A nanobody against a Streptomyces anti-sigma factor

An arginine sits on a strand of the target, an anti-sigma factor from an unclassified Streptomyces. In the starting model, the nanobody's CDR3 curled around it, with four residues offering backbone hydrogen bonds, while CDR2 lay along a loop near the target's N-terminus. Every structure here was computed, and every change in binding is a prediction rather than a measurement.

The target, possibly one domain of a larger protein: MDVLGGLTAAPPKTVIHVEDVEPHEVAPGILRRKLPVTAYARGWLIGFAAGTEWPETDEHPTEERYFVISGEVIDGGERHGPESHVVFAPGSEHRPRTETGARMPGISMLSA

The starting nanobody: QVQLVESGGGVVQAGGSLRLSCAASGSLDGSYVLAWYRQAPGNVRRLVAAIITEDGDINYEDSVRGRFTISRDNAENTVSLQMNSLKPEDTAIYYCNVAQIDDRKTSVKLSWGQGTQVTVSS

This is the structural model for those sequences.
Amino acid sequence: MDVLGGLTAAPPKTVIHVEDVEPHEVAPGILRRKLPVTAYARGWLIGFAAGTEWPETDEHPTEERYFVISGEVIDGGERHGPESHVVFAPGSEHRPRTETGARMPGISMLSA
Amino acid sequence: QVQLVESGGGVVQAGGSLRLSCAASGSLDGSYVLAWYRQAPGNVRRLVAAIITEDGDINYEDSVRGRFTISRDNAENTVSLQMNSLKPEDTAIYYCNVAQIDDRKTSVKLSWGQGTQVTVSS
């Protein structure tokens, strides 16, 4: 039993201010900020520069959600502007793009 | 792709103990979450315990807290679940799970074991 192995109980609350998170470029003009991971979900924030597209079809083995804060994302032939909340069921796929740029936080569930 | 093999299941009387092990083969790079889930007859698969490897944080389902302990051995690439003070309600198929955080995507990559039966008799 490894009760002293450096492992600790997950905190009841975690707060991240997204501008304190260093962005990582995942494709030209597309930045990701890593938001907290729990036993249930991973968080992320994607920023698309204008005129960019996700580099390949993105498959969703689990439920994924995003919210558009700014700009407009073109996804599945539809345009999603600010305050759009988009939910993808497990087994779905998409390849989002933008003409304007877009900023969208989201979560991906850790179980299907 | 990571392959997972569980072991250690069996039949035990209430109040007894079992230790489950999960051996992982293949590459585990980056951040990931190691977990045990269980599925009782007629129910959905539910989280029992997890280690979030980035921070070392542990989460337990309330009904097992204080009785079950999840642990890992990085050298052996194993995750274990020590189950003490077992109750008939703990009867389920127990599954090992790894969720890999893919740095190039927003999604996760899931790997599941085949499951190991735990039966707690009164």

Numbering is sequential along each chain, without an antibody scheme. Each trial made one mutation in the best design so far, the incumbent, and was compared with it.

The first trial changed Ile52 to Phe in CDR2, where isoleucine packed against the target's Val37, Thr38 and Ala39. This was predicted to be severely damaging. No reliable binding arrangement emerged, perhaps because the ring was too bulky for the space.

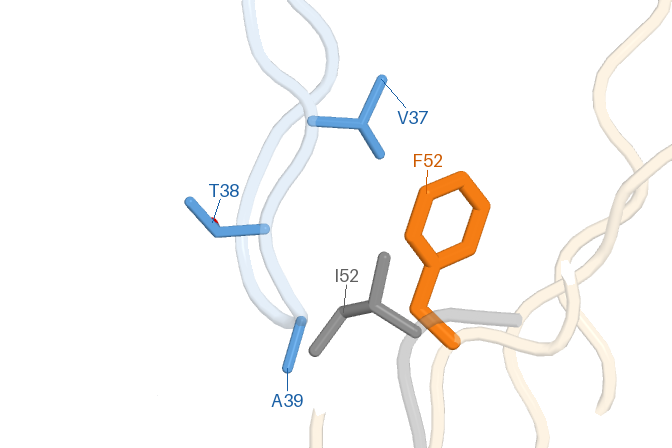
Ile52 to Phe beside target Val37, Thr38 and Ala39, with the old side chain gray, the new one orange and target residues blue. These views use one predicted model apiece and draw its polar contacts as dashes; a bond that most other predictions lack is treated as absent in the text.

Ser107 to Pro altered a CDR3 residue whose backbone bonded to the target's Arg42. It was predicted to destabilize the complex greatly, and the variant could not be placed with confidence. Proline restricts the backbone and lacks an amide hydrogen, either of which might have upset the turn around the arginine.

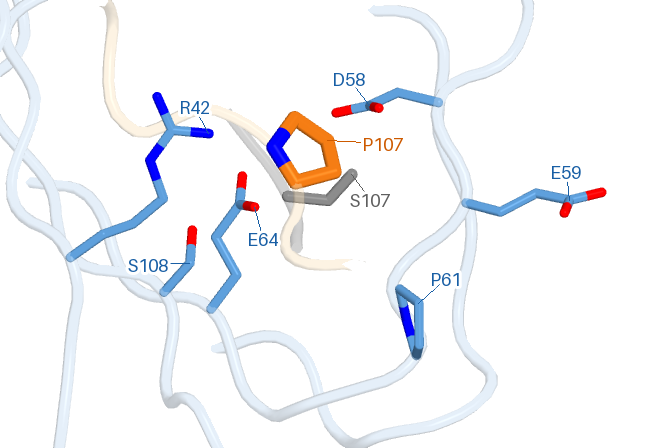
Ser107 to Pro, laid onto the earlier design's pose, near target Arg42, Asp58 and Glu64.

In CDR2, Asn59 rested on the target's Ala39, and Asn59 to Ile was predicted to be damaging. Isoleucine touched both Ala10 and Ala39, but the binder's Ile52 lost Ala39, so the branched side chain may have disturbed its neighbor's fit.

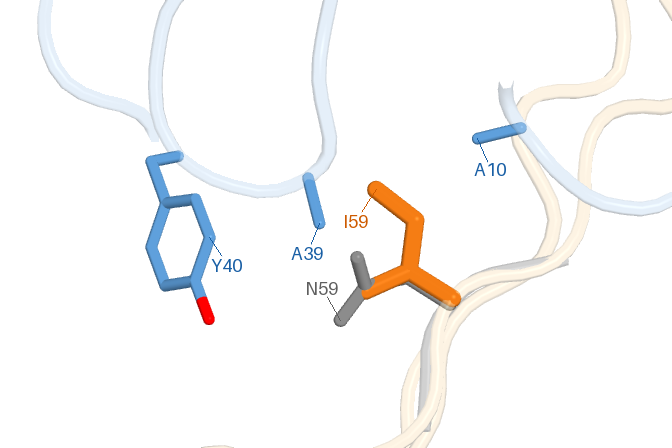
Asn59 to Ile with target Ala10, Ala39 and Tyr40.

Ile51 to Thr changed the CDR2 side chain lying against the target's Leu7. The mutation was predicted to destabilize the complex. Threonine hardly reached Leu7, and the binder's Ile52 again lost Ala39. A shorter, more polar residue probably covered the leucine poorly.

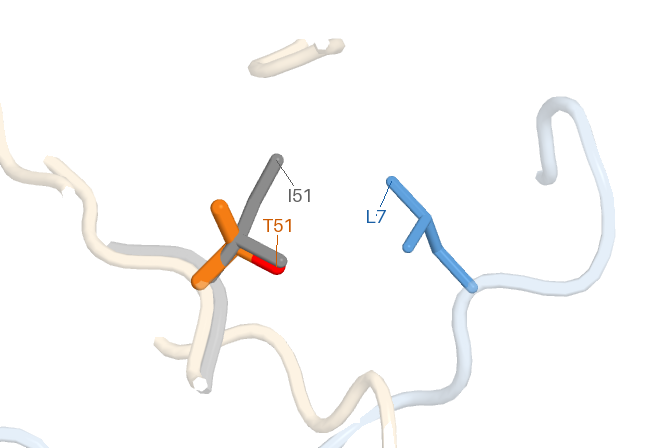
Ile51 to Thr next to target Leu7.

Asp103 to Glu lengthened a CDR3 residue that formed a salt bridge with the target's Arg32. It was predicted to be tolerated, with no clear gain, and the incumbent stayed. Glutamate paired with both Arg32 and Lys34 and added a backbone bond to Arg32, but exposed charge pairs often gain little over contact with water.

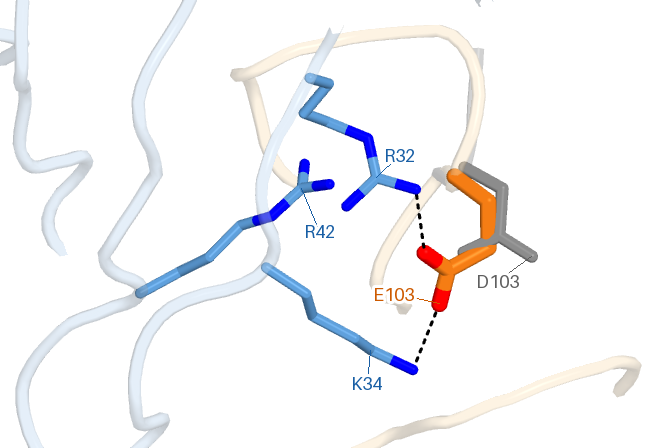
Asp103 to Glu among target Arg32, Lys34 and Arg42.

Asp57 to Tyr replaced a CDR2 residue that hydrogen-bonded to the target's Thr8 and touched Ala10. This was predicted to be advantageous, and the variant became the incumbent. Tyrosine gave up that bond and lay across Ala10 and Pro11, a nonpolar stretch that likely suited a ring better than a charge.

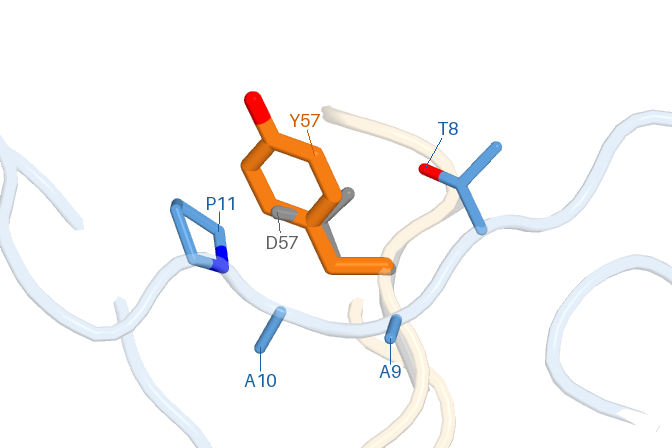
Asp57 to Tyr along target Thr8, Ala9, Ala10 and Pro11.

The binder's Leu110, in CDR3, packed against the target's Thr62. Leu110 to Val was predicted to leave stability about unchanged and was not kept. Valine only grazed Thr62 and the target's own Leu110, suggesting that this packing contributed little.

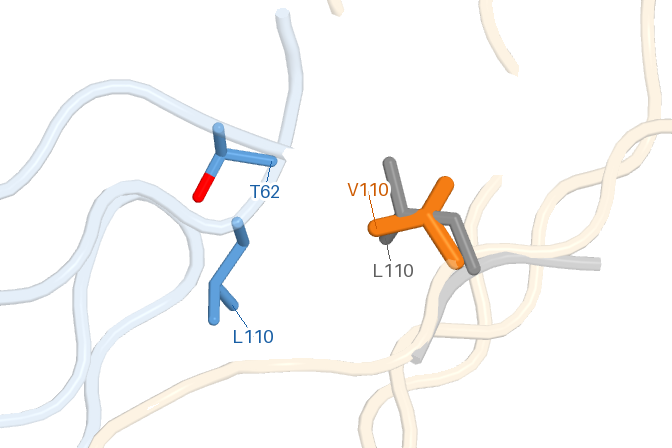
Binder Leu110 to Val near target Thr62 and Leu110.

Tyr57 to Leu exchanged the ring over the target's Ala10 and Pro11 for an aliphatic chain. The change was predicted to be neutral, and tyrosine remained. Leucine covered both residues and Thr8, so aromaticity seemed unnecessary here.

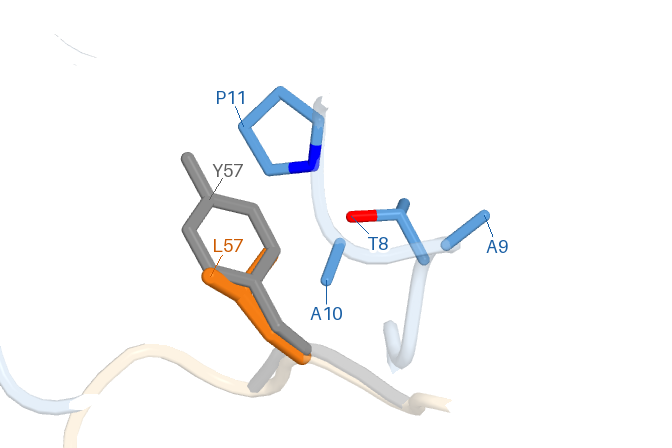
Tyr57 to Leu against target Thr8, Ala10 and Pro11.

In CDR3, Val108 touched the target's Arg42 and Leu110. Val108 to Pro was predicted to be tolerated but did not displace the incumbent. Proline kept only Leu110, and the binder's Ser107 traded its bond to Arg42 for contacts with Glu59 and Pro61. Among other shifts, the binder's Ser31 lost its bond to Lys34. Gains and losses may have balanced.

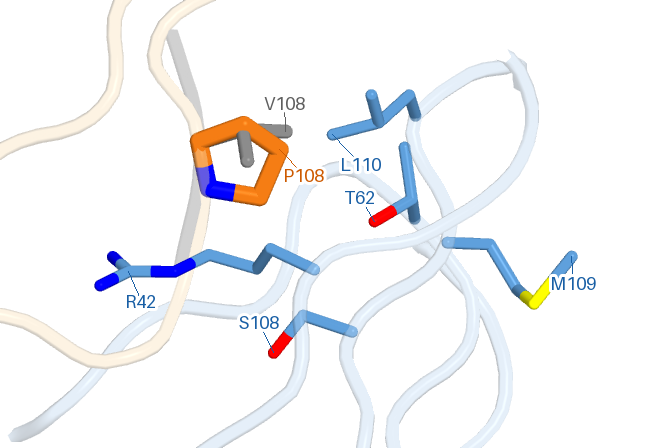
Val108 to Pro with target Arg42, Thr62 and Leu110.

Asp55 to Ser altered a CDR2 residue that merely brushed the target's Val37. Its predicted effect was negligible, and it was left behind. Serine made no lasting contact, as might be expected of a peripheral position. Three polar links elsewhere, to the target's Lys34, Tyr40 and Glu56, vanished without evident cost.

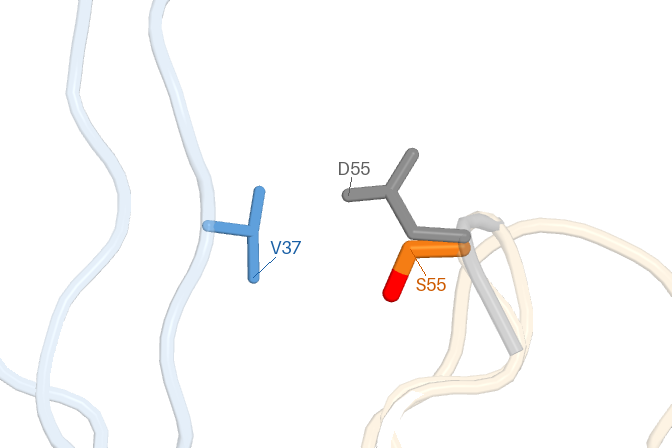
Asp55 to Ser near target Val37.

Ala50 to Val enlarged a CDR2 residue only just in contact with the target's Ala39. It was predicted to be highly damaging, and no dependable model of the complex resulted. There may have been no room for two more methyl groups, though the contacts alone did not show why.

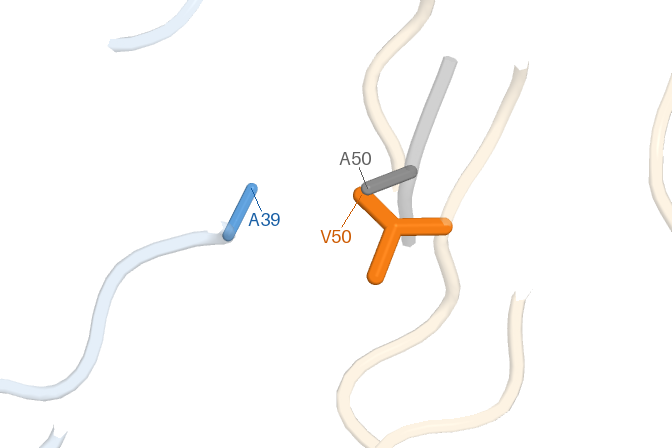
Ala50 to Val facing target Ala39.

Tyr57 to Phe removed the hydroxyl from the ring on the target's Ala10 and Pro11. This was predicted to be tolerated, and the incumbent stood. Both contacts survived. With three residues performing alike, nonpolar coverage was their likely shared advantage over aspartate.

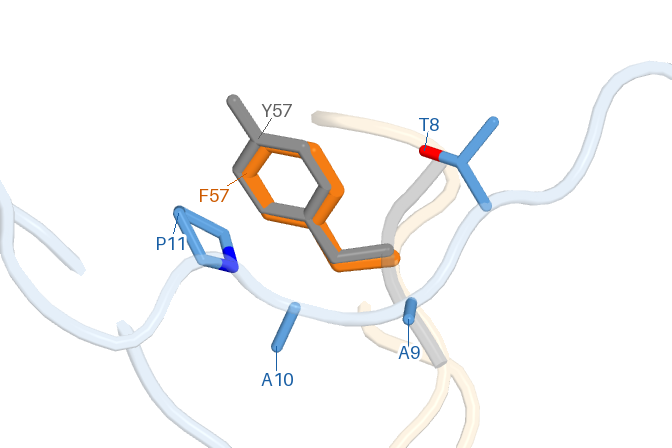
Tyr57 to Phe over target Ala10 and Pro11.

Asp102, in CDR3, bonded to the target's Arg42 through its backbone. Asp102 to Gly was predicted neither to stabilize nor to destabilize the complex appreciably, and was not adopted. Glycine bonded to Arg32 instead, while the binder's Arg104 reached the backbone of Val26 and its Ser31 lost Lys34. The aspartate side chain appeared dispensable.

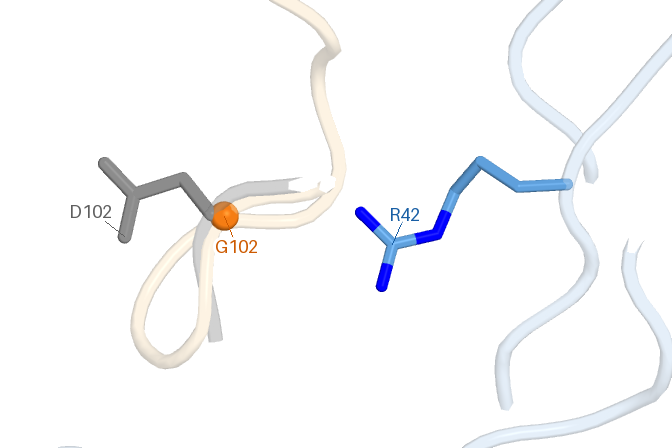
Asp102 to Gly beside target Arg42.

Ile58 to Phe changed a CDR2 residue that packed on the target's Leu7 and paired backbone to backbone with Thr8 and Ala10. It was predicted to stabilize the complex and joined Tyr57 in the incumbent. Phenylalanine preserved those contacts and added Asp2, Leu4, Thr8 and Ala9 to its packing. Burying more of this loop probably outweighed the loss of hydrogen bonds from the binder's Ser31 and Asn59.

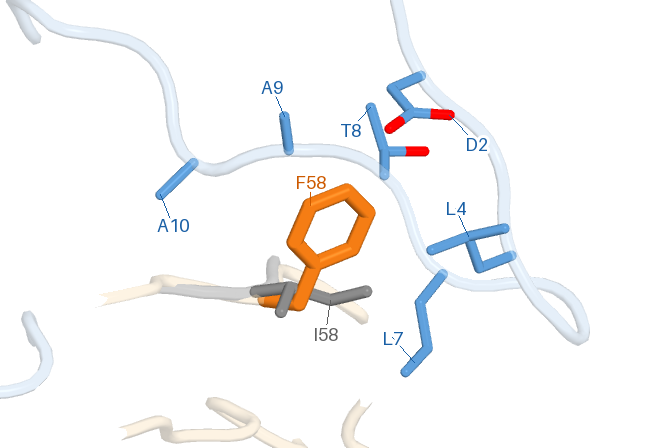
Ile58 to Phe with target Asp2, Leu4, Leu7, Thr8, Ala9 and Ala10.

Ile101 to Leu moved the branch point of a CDR3 side chain resting on the target's Arg42. The mutation was predicted to be advantageous and was carried forward. Leucine packed on both Val37 and Arg42 and added a backbone bond to the arginine. The binder's Glu54 also gained contact with Lys34, and its Lys105 with Arg32, so the new shape may have seated both loops better.

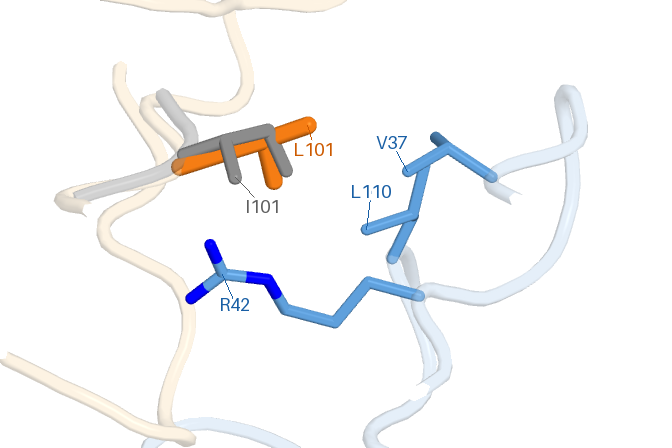
Ile101 to Leu among target Val37, Arg42 and Leu110.

Thr106, in CDR3, packed on the target's Trp44 and Ile46, hydrogen-bonded to Asp58 and Glu64, and made backbone bonds to Arg42 and Ser108. Thr106 to Gly was predicted to destabilize the complex and was discarded. Glycine scarcely touched Arg32 and Arg42, and the binder's Lys105 and Ser107 lost their bonds to Arg42, suggesting that threonine had anchored the loop.

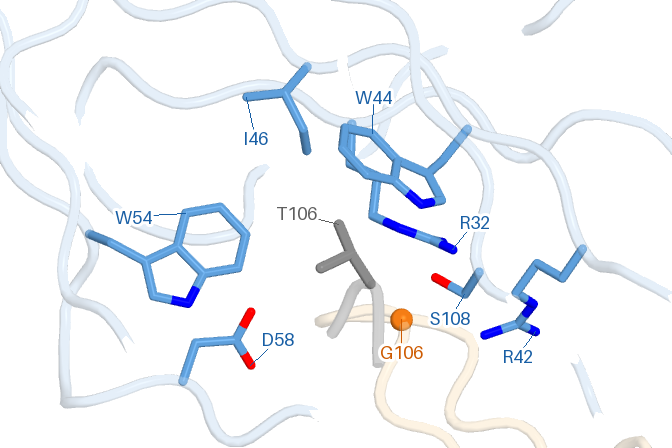
Thr106 to Gly with target Arg32, Arg42, Trp44, Ile46 and Asp58.

Thr106 to Ile put a larger, nonpolar side chain among the same partners. This too was predicted to be damaging, and threonine stayed. Isoleucine retained the backbone bonds and packing, even adding the target's Trp54, but lost the bonds to Asp58 and Glu64. Both substitutions removed the hydroxyl, which these acidic groups probably needed as a partner.

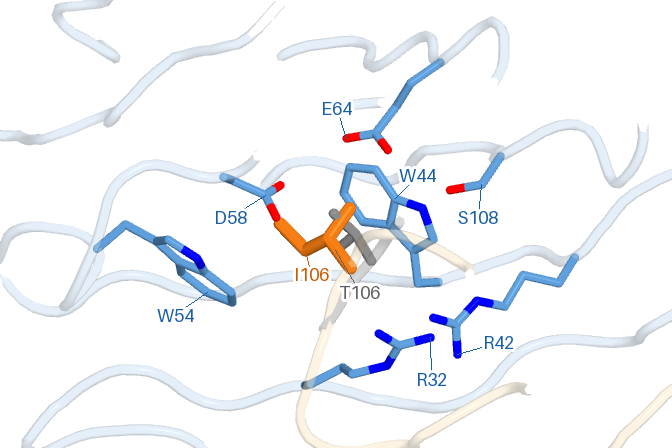
Thr106 to Ile with target Trp44, Trp54, Asp58 and Glu64.

The best design combined Asp57 to Tyr, Ile58 to Phe and Ile101 to Leu. Its interface was confidently modelled, and it was predicted to form a far more stable complex than the starting nanobody.

Its sequence: QVQLVESGGGVVQAGGSLRLSCAASGSLDGSYVLAWYRQAPGNVRRLVAAIITEDGYFNYEDSVRGRFTISRDNAENTVSLQMNSLKPEDTAIYYCNVAQLDDRKTSVKLSWGQGTQVTVSS

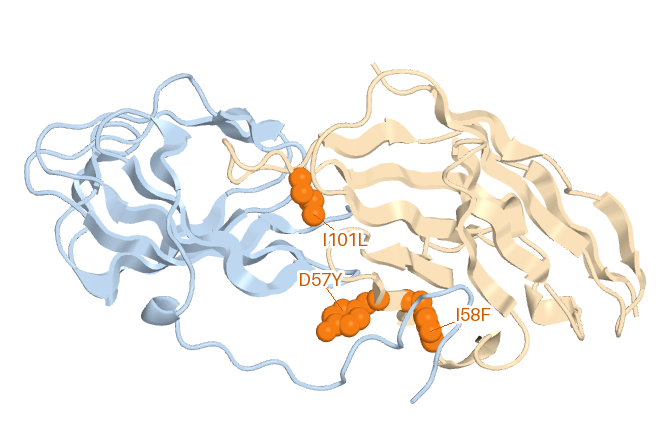
The whole final complex, with the target pale blue, the binder pale orange and the side chains that differ from the start as orange spheres.

Taken together, the predictions favored a binder that held two parts of this target. Along the N-terminal loop, they favored backbone pairing with Thr8 and Ala10 plus nonpolar cover: isoleucine at binder position 51 on Leu7, phenylalanine at 58 reaching Leu4, and tyrosine, phenylalanine or leucine at 57 over Pro11. Around the target's Arg42, they favored a cradle of CDR3 backbone bonds, leucine at 101, and threonine at 106, which both packed on Trp44 and bonded to Asp58 and Glu64.

Binder positions 55, 102, 103, 108 and 110 each accepted the one substitution tried. The predictions argued against more bulk at 50 or 52 and isoleucine at 59, all facing the target's Ala39, and against threonine at 51, proline at 107 and losing the hydroxyl at 106.